Mutating an antibody against a Bacteroidota HTH HARE-type domain-containing protein

The target sequence: MLNKLTLHEAIIEVLESKPGKKATTQEIASEINSKKLYIRKDKQQLPAYQVMMRTKLAKGRYHHLFDFMEPDIVKLKNIYTLK

The starting antibody Fv, numbered sequentially along each chain: VH: QVQLVQSGAEVKKPGASVKVSCKASGYPITDSSLSWVRQAPGQGLEWMGVINSGGNTKYAQKLQGRVTMTTDTSTSTAYMELRSLRSDDTAVYYCARVFYSSFGVWGQGTTVTVSS VL: DIQMTQSPSSLSASVGDRVTITCRASEDIRHYLSWYQQKPGKAPKLLIYAADFLRTGVPSRFSGSGSGTDFTLTISSLQPEDFATYYCQQGYSPPTFGQGTKLEIK

This is the structural model for those sequences.
């Protein structure tokens, strides 16, 4: 089954609806799972630590898209849109 | 599936107003900002403005004073009204869902023709 | 306003060719650059966002690169369905689009 979004695209969509364009990794994972925005190949629920690994780690690949605020808050880097 | 469906084509005379609707399905319209973009015949794309989930707007400077963008959350529908129409407002009008700094989902377009 | 200048304005190419289209911003827009494909009578379709991120569902023969003021869209092996007009768009300030590049079959 093909996902309609990559994991980072699913994270973006969740954050777009949040006040301040930010949420905890737990909140993001929960919303992705409940809305089925991204489904793992093994069909297991997406855990919060995988949101953290994608947004904070991944050798900085996604730092253009996200700010990570310790311990667990992800914020969308989005200069233009109204907040 | 996420989809934006726009109202049908309009023919208007100079001086009139037009109001184009854009119905969002597959997501709550409050999940992201919505922009309007137009394209004159044979021309490129021109951004018109954006409305966020809270109803706050920002308009292209050239259109300030002539354009109003609104949303009705109960019907999941956005509206763009352009007043004091001129022949150079003839264009296809698109609504587009904001995604990051881009436009990830577009309506099918609404042709507005302004002719005397 | 930030002006976006595309080059070339049009080009002819054959299926299988490698095609490169460039976009230059009048000031630094960092990585806030998008590429769209538009076919006649259709809405634009997002291909690339944040300069080099491929939108889900877009074929991997499309790629983007660049930062600051100079950006490139590359199609590694042109397919029949790729004949269209391509637009860049900056999202650093109120959005502006390039004038478009028409890609035609040779």

However plausible they look, all structures and binding effects here are computed, not measured.

Give me a call on light Ser93→Phe: keep, cut, or indifferent? Prediction: cut; binding worsens sharply. This CDR-L3 serine only grazes target Tyr80, and with phenylalanine the complex cannot be modelled reliably. The loop may lack room for a large ring, though the contacts do not establish that.

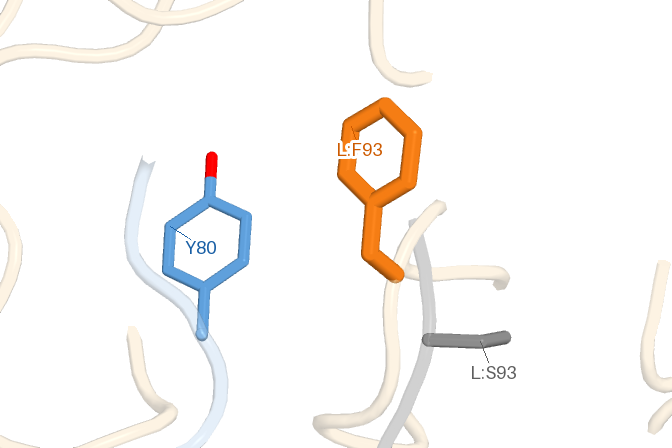
Light Ser93→Phe beside target Tyr80, with the old side chain gray, the new one orange and target residues blue. Each close-up shows one of several predicted models, with close polar atoms joined by dashes; the text goes by what most predictions agree on, which may be fewer bonds.

Suppose we could order the heavy Lys58→His candidate. Does it bind better or worse than the working design? Prediction: worse; binding drops. In CDR-H2, the lysine lies against Tyr80 and Leu82 on a target strand. Histidine leaves Tyr80 and only brushes Leu82, probably lacking lysine's flexible reach. A new contact between light Phe53 and target His64 does not compensate.

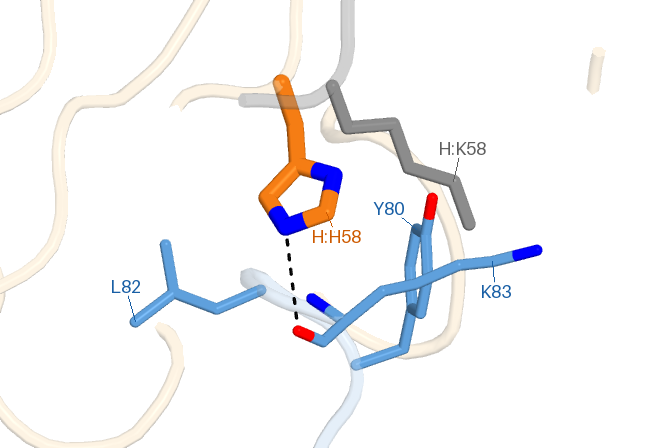
Heavy Lys58→His with target Tyr80, Leu82 and Lys83.

Would heavy Tyr100→Gln bind the target better or worse? Prediction: far worse than the working design. This CDR-H3 tyrosine nestles against target Leu65, Leu76 and Lys77. Its side chain hydrogen-bonds to the backbone of target His64 and Lys77, and its own backbone to target Glu16 and Asn78. Glutamine yields no trustworthy complex, perhaps because a polar amide is a poor substitute for a ring among leucines.

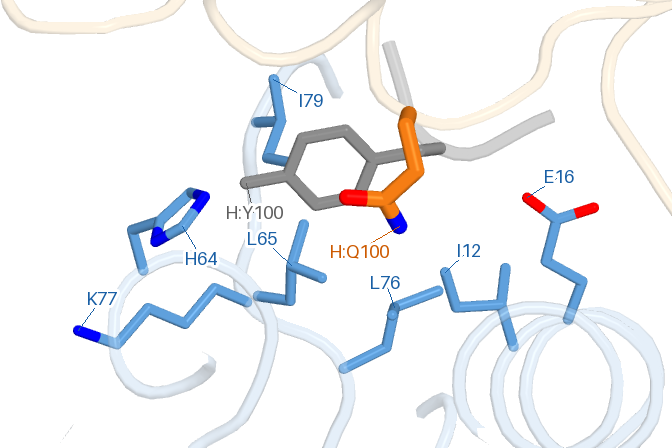
Heavy Tyr100→Gln with target Ile12, Glu16, His64, Leu65, Leu76, Lys77 and Ile79.

Is light Gly91→Val an upgrade? Prediction: no, more of a sidegrade. Either residue at this CDR-L3 position merely skims target Tyr80, so the added carbon seems to find little to grip. Heavy Tyr100 meanwhile gains contact with target Ile12 but loses its backbone hydrogen bond to Asn78. Glycine stays.

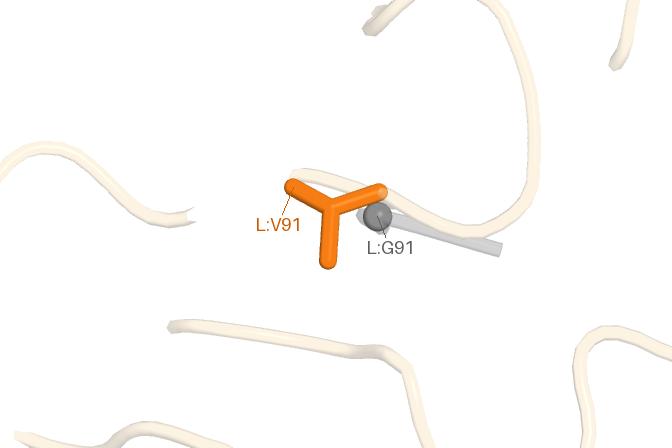
Light Gly91→Val, with no target residue near enough to draw.

Is heavy Tyr100→His likely to make the antibody stickier? Prediction: no, likely much less sticky. No dependable binding arrangement emerges to replace tyrosine's packing and hydrogen bonds. Histidine is aromatic, but smaller and more polar, which suggests that not just any ring suits target Leu65 and Leu76.

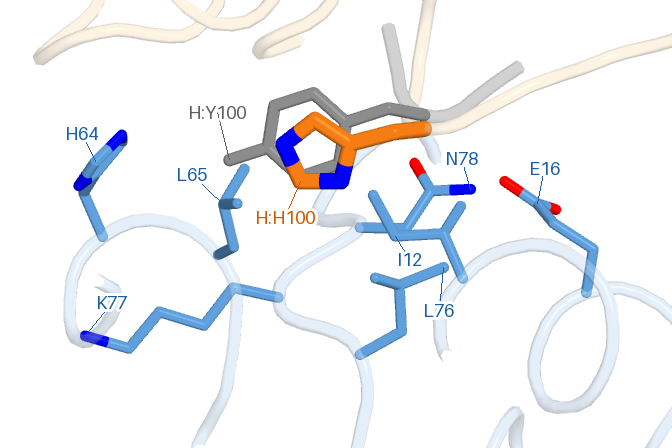
Heavy Tyr100→His with target Ile12, Glu16, His64, Leu65, Leu76, Lys77 and Asn78.

Does light Tyr49→Leu cost us anything in binding? Prediction: yes, a great deal is lost. Although a framework residue, this tyrosine hydrogen-bonds to His8 and Glu9 on a target helix and rests against Glu9. Leucine leaves the complex uncertain. It has neither the hydroxyl nor the ring, and either loss could be responsible.

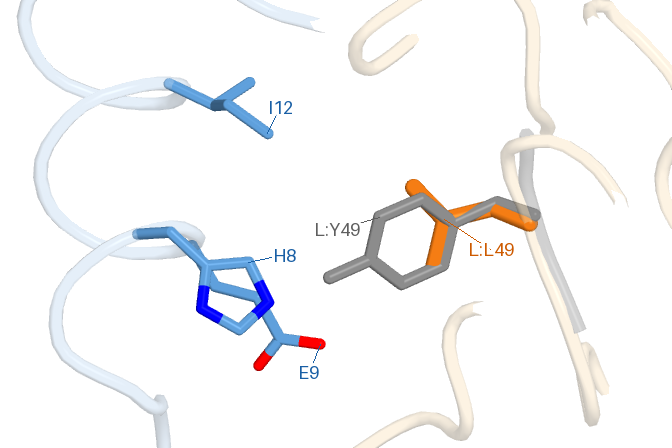
Light Tyr49→Leu, laid onto the earlier design's pose, with target His8, Glu9 and Ile12.

What is your call on light His31→Lys: keep, cut, or indifferent? Prediction: indifferent; binding is flat. The CDR-L1 histidine leans on target His64 and hydrogen-bonds to its backbone. Lysine keeps only the packing, while light Phe53 also comes to touch target His64. The hydrogen bond appears dispensable, or its loss is offset. Histidine remains.

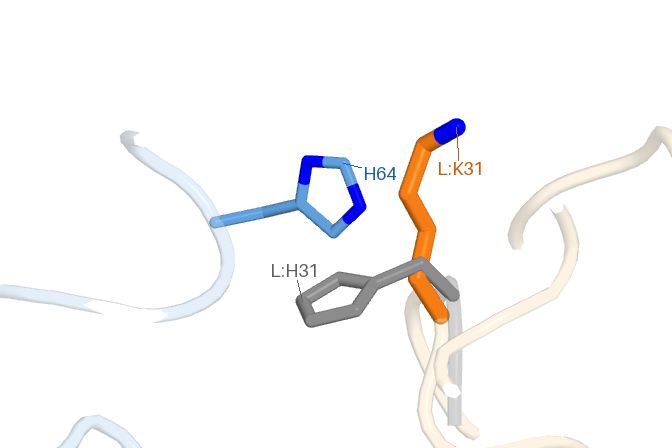
Light His31→Lys beside target His64.

If we order heavy Asp31→Ser, do we get better or worse binding? Prediction: better; binding improves. The CDR-H1 aspartate forms a salt bridge with target Lys35, touches target Ser17 and shares a backbone-to-backbone hydrogen bond with it. Serine retains only that hydrogen bond, so the contacts do not explain the gain. Possibly, shedding a negative charge helps near a target helix rich in glutamate. The mutation joins the working design.

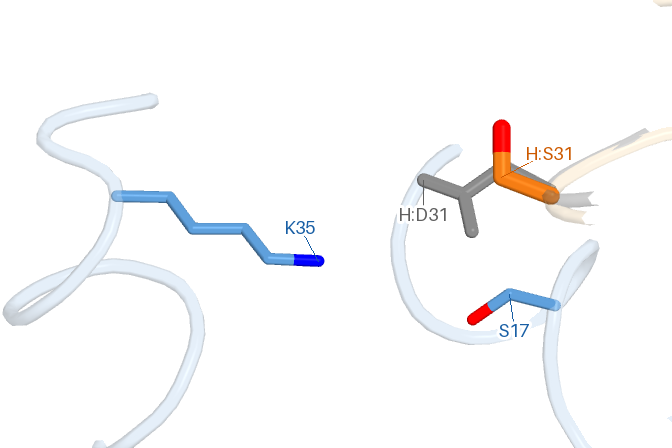
Heavy Asp31→Ser with target Ser17 and Lys35.

Would the heavy Ser53→Asn candidate bind better or worse? Prediction: better than the working design. The CDR-H2 serine has no lasting contact with the target, whereas asparagine hydrogen-bonds to target Lys21 and the backbone of target Glu16. Its longer side chain, which can both donate and accept hydrogen bonds, plausibly spans a gap that serine cannot. We carry it forward.

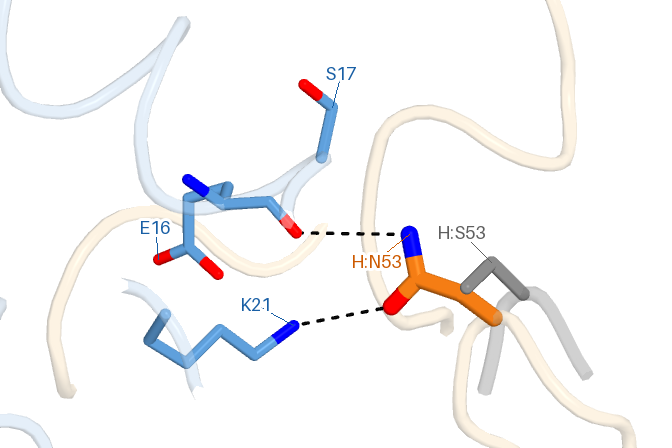
Heavy Ser53→Asn with target Glu16, Ser17 and Lys21.

Is heavy Phe99→Trp an upgrade? Prediction: no, a sidegrade. In CDR-H3, phenylalanine covers Glu9, Ile12 and Glu13 along the target helix. Tryptophan still covers Glu9 and Ile12 and now hydrogen-bonds to Glu13. However, heavy Asn53 loses its bond to target Glu16, and light Arg55 its salt bridge to target Glu9. The gains and losses may cancel, and phenylalanine stays.

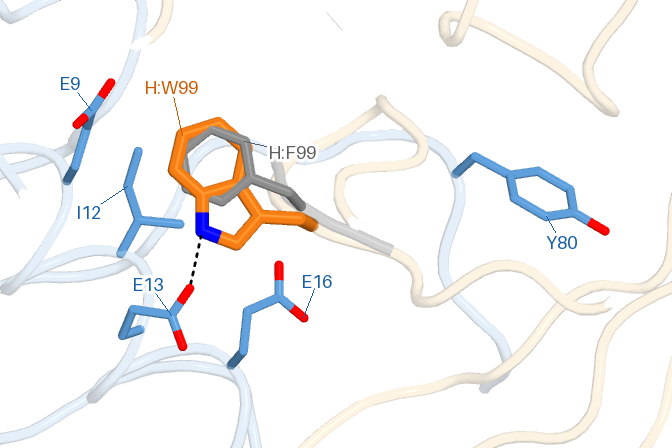
Heavy Phe99→Trp with target Glu9, Ile12, Glu13, Glu16 and Tyr80.

Is heavy Tyr100→Phe likely to make the antibody stickier? Prediction: yes, likely stickier. Removing the hydroxyl ends the hydrogen bonds to the backbone of target His64 and Lys77, and the bond to target Asn78 also goes. Yet the ring still sits against target Leu65, Leu76, Lys77 and Asn78, and the backbone bond to Glu16 survives. Taken with glutamine and histidine, this suggests the site wants a large hydrophobic ring, and that the hydroxyl's bonds may not repay the cost of pulling it out of water. Phenylalanine enters the working design.

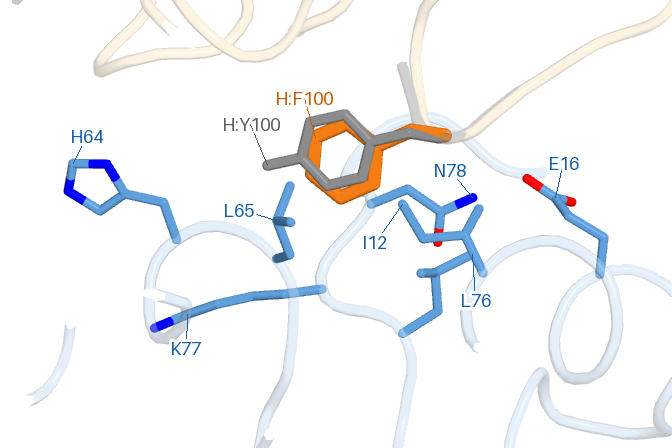
Heavy Tyr100→Phe with target Ile12, Glu16, His64, Leu65, Leu76, Lys77 and Asn78.

Does heavy Phe99→Leu cost us anything? Prediction: yes, binding falls steeply. Where phenylalanine lies across target Glu9, Ile12 and Glu13, leucine only grazes Ile12 and Glu16. Heavy Asn53 also loses its hydrogen bond to target Lys21, and heavy Phe100 its packing against target Asn78. Since tryptophan is tolerated, a broad aromatic face probably matters more than hydrophobicity alone.

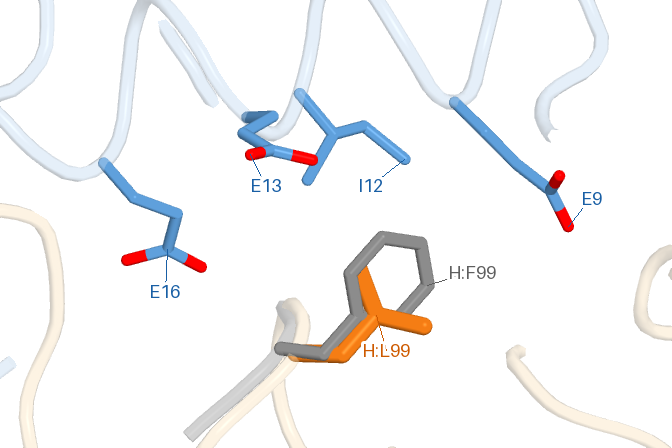
Heavy Phe99→Leu with target Glu9, Ile12, Glu13 and Glu16.

Keep, cut, or indifferent on heavy Thr57→Phe? Prediction: indifferent; binding is flat. The CDR-H2 threonine just brushes target Leu82, and phenylalanine makes no consistent contact at all. A ring presumably adds little unless it meets the target, and we retain threonine.

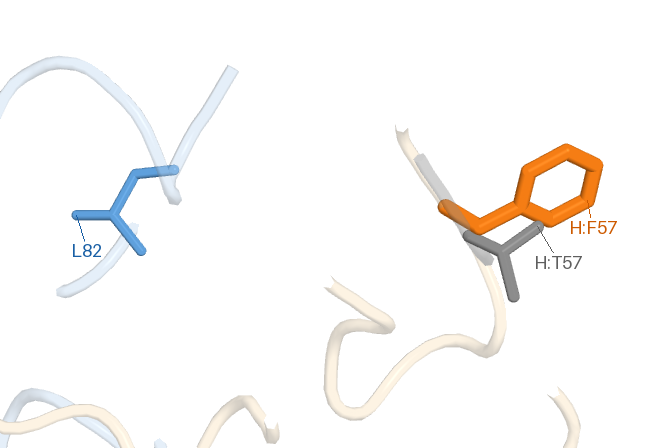
Heavy Thr57→Phe near target Leu82.

Say we order heavy Asn52→Pro. Does it bind better or worse? Prediction: neither, it is about the same. Proline gives up this CDR-H2 asparagine's packing against target Leu82. Next door, heavy Asn53 now hydrogen-bonds to target Lys21 through its backbone instead of its side chain. The loop seems able to adjust, but Asn52 stays in the working design.

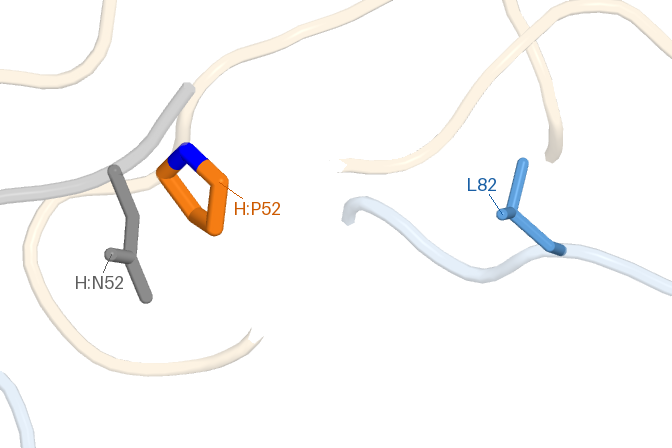
Heavy Asn52→Pro near target Leu82.

Would light Phe53→Gly bind better or worse? Prediction: far worse than the working design. This CDR-L2 ring fits against His8, Tyr62 and Leu65 on the target's helices. With glycine, no convincing complex forms in the model. Deleting the side chain likely empties that patch and may also loosen the loop.

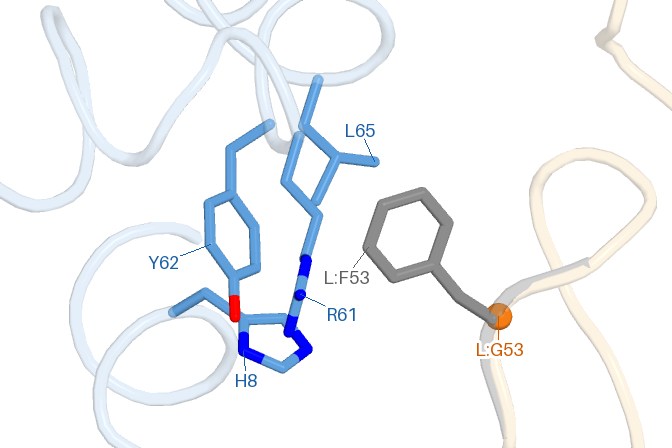
Light Phe53→Gly, laid onto the earlier design's pose, with target His8, Arg61, Tyr62 and Leu65.

Is light Pro95→Phe an upgrade? Prediction: no, a downgrade. Both residues press against target Tyr80, and heavy Val50 now reaches it too, while heavy Phe100 loses contact with target Asn78. These shifts do not clearly explain the drop, but proline's rigidity may help shape CDR-L3. Proline stays.

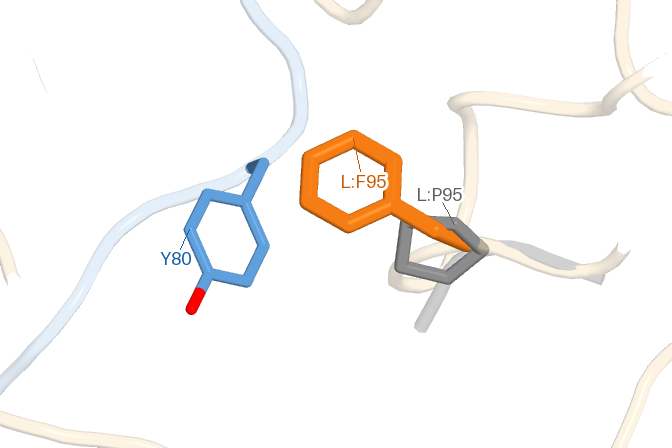
Light Pro95→Phe beside target Tyr80.

The best design overall carries heavy Asp31→Ser, Ser53→Asn and Tyr100→Phe. It has a confidently modelled interface and is predicted to bind far better than the starting antibody.

Its sequence: VH: QVQLVQSGAEVKKPGASVKVSCKASGYPITSSSLSWVRQAPGQGLEWMGVINNGGNTKYAQKLQGRVTMTTDTSTSTAYMELRSLRSDDTAVYYCARVFFSSFGVWGQGTTVTVSS VL: DIQMTQSPSSLSASVGDRVTITCRASEDIRHYLSWYQQKPGKAPKLLIYAADFLRTGVPSRFSGSGSGTDFTLTISSLQPEDFATYYCQQGYSPPTFGQGTKLEIK

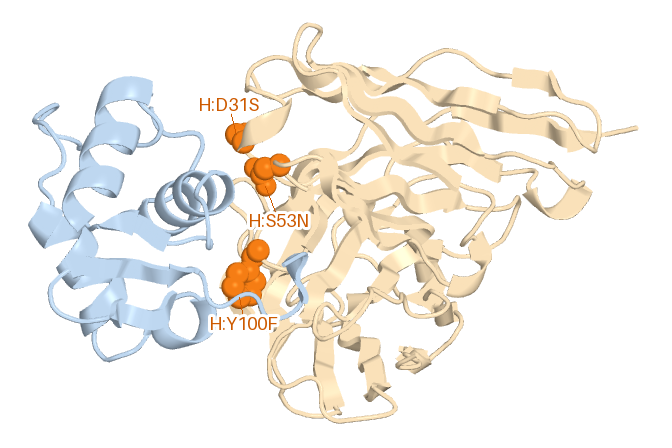
The final complex, with the target pale blue, the antibody pale orange and the mutated side chains as orange spheres.

So what does this target want? The predictions favor an aromatic core: phenylalanine at heavy 100 against target Leu65 and Leu76, phenylalanine or tryptophan at heavy 99 over target Glu9 and Ile12, light Phe53 against target His8, Tyr62 and Leu65, and light Tyr49 hydrogen-bonded to target His8 and Glu9.

Around that core, they favor small, neutral serine at heavy 31, an amide reaching target Glu16 and Lys21 from heavy 53, and a long lysine at heavy 58 beside target Leu82. Heavy Arg97 forms a salt bridge with target Glu13, while light Arg55 and Thr56 engage target Glu9, though no candidate tests these positions.

The predictions argue against smaller, polar side chains at heavy 100, stripping the rings from heavy 99, light 49 or light 53, and putting phenylalanine at light 93 or 95. The substitutions tried at heavy 52 and 57 and light 31 and 91 are expected to make little difference.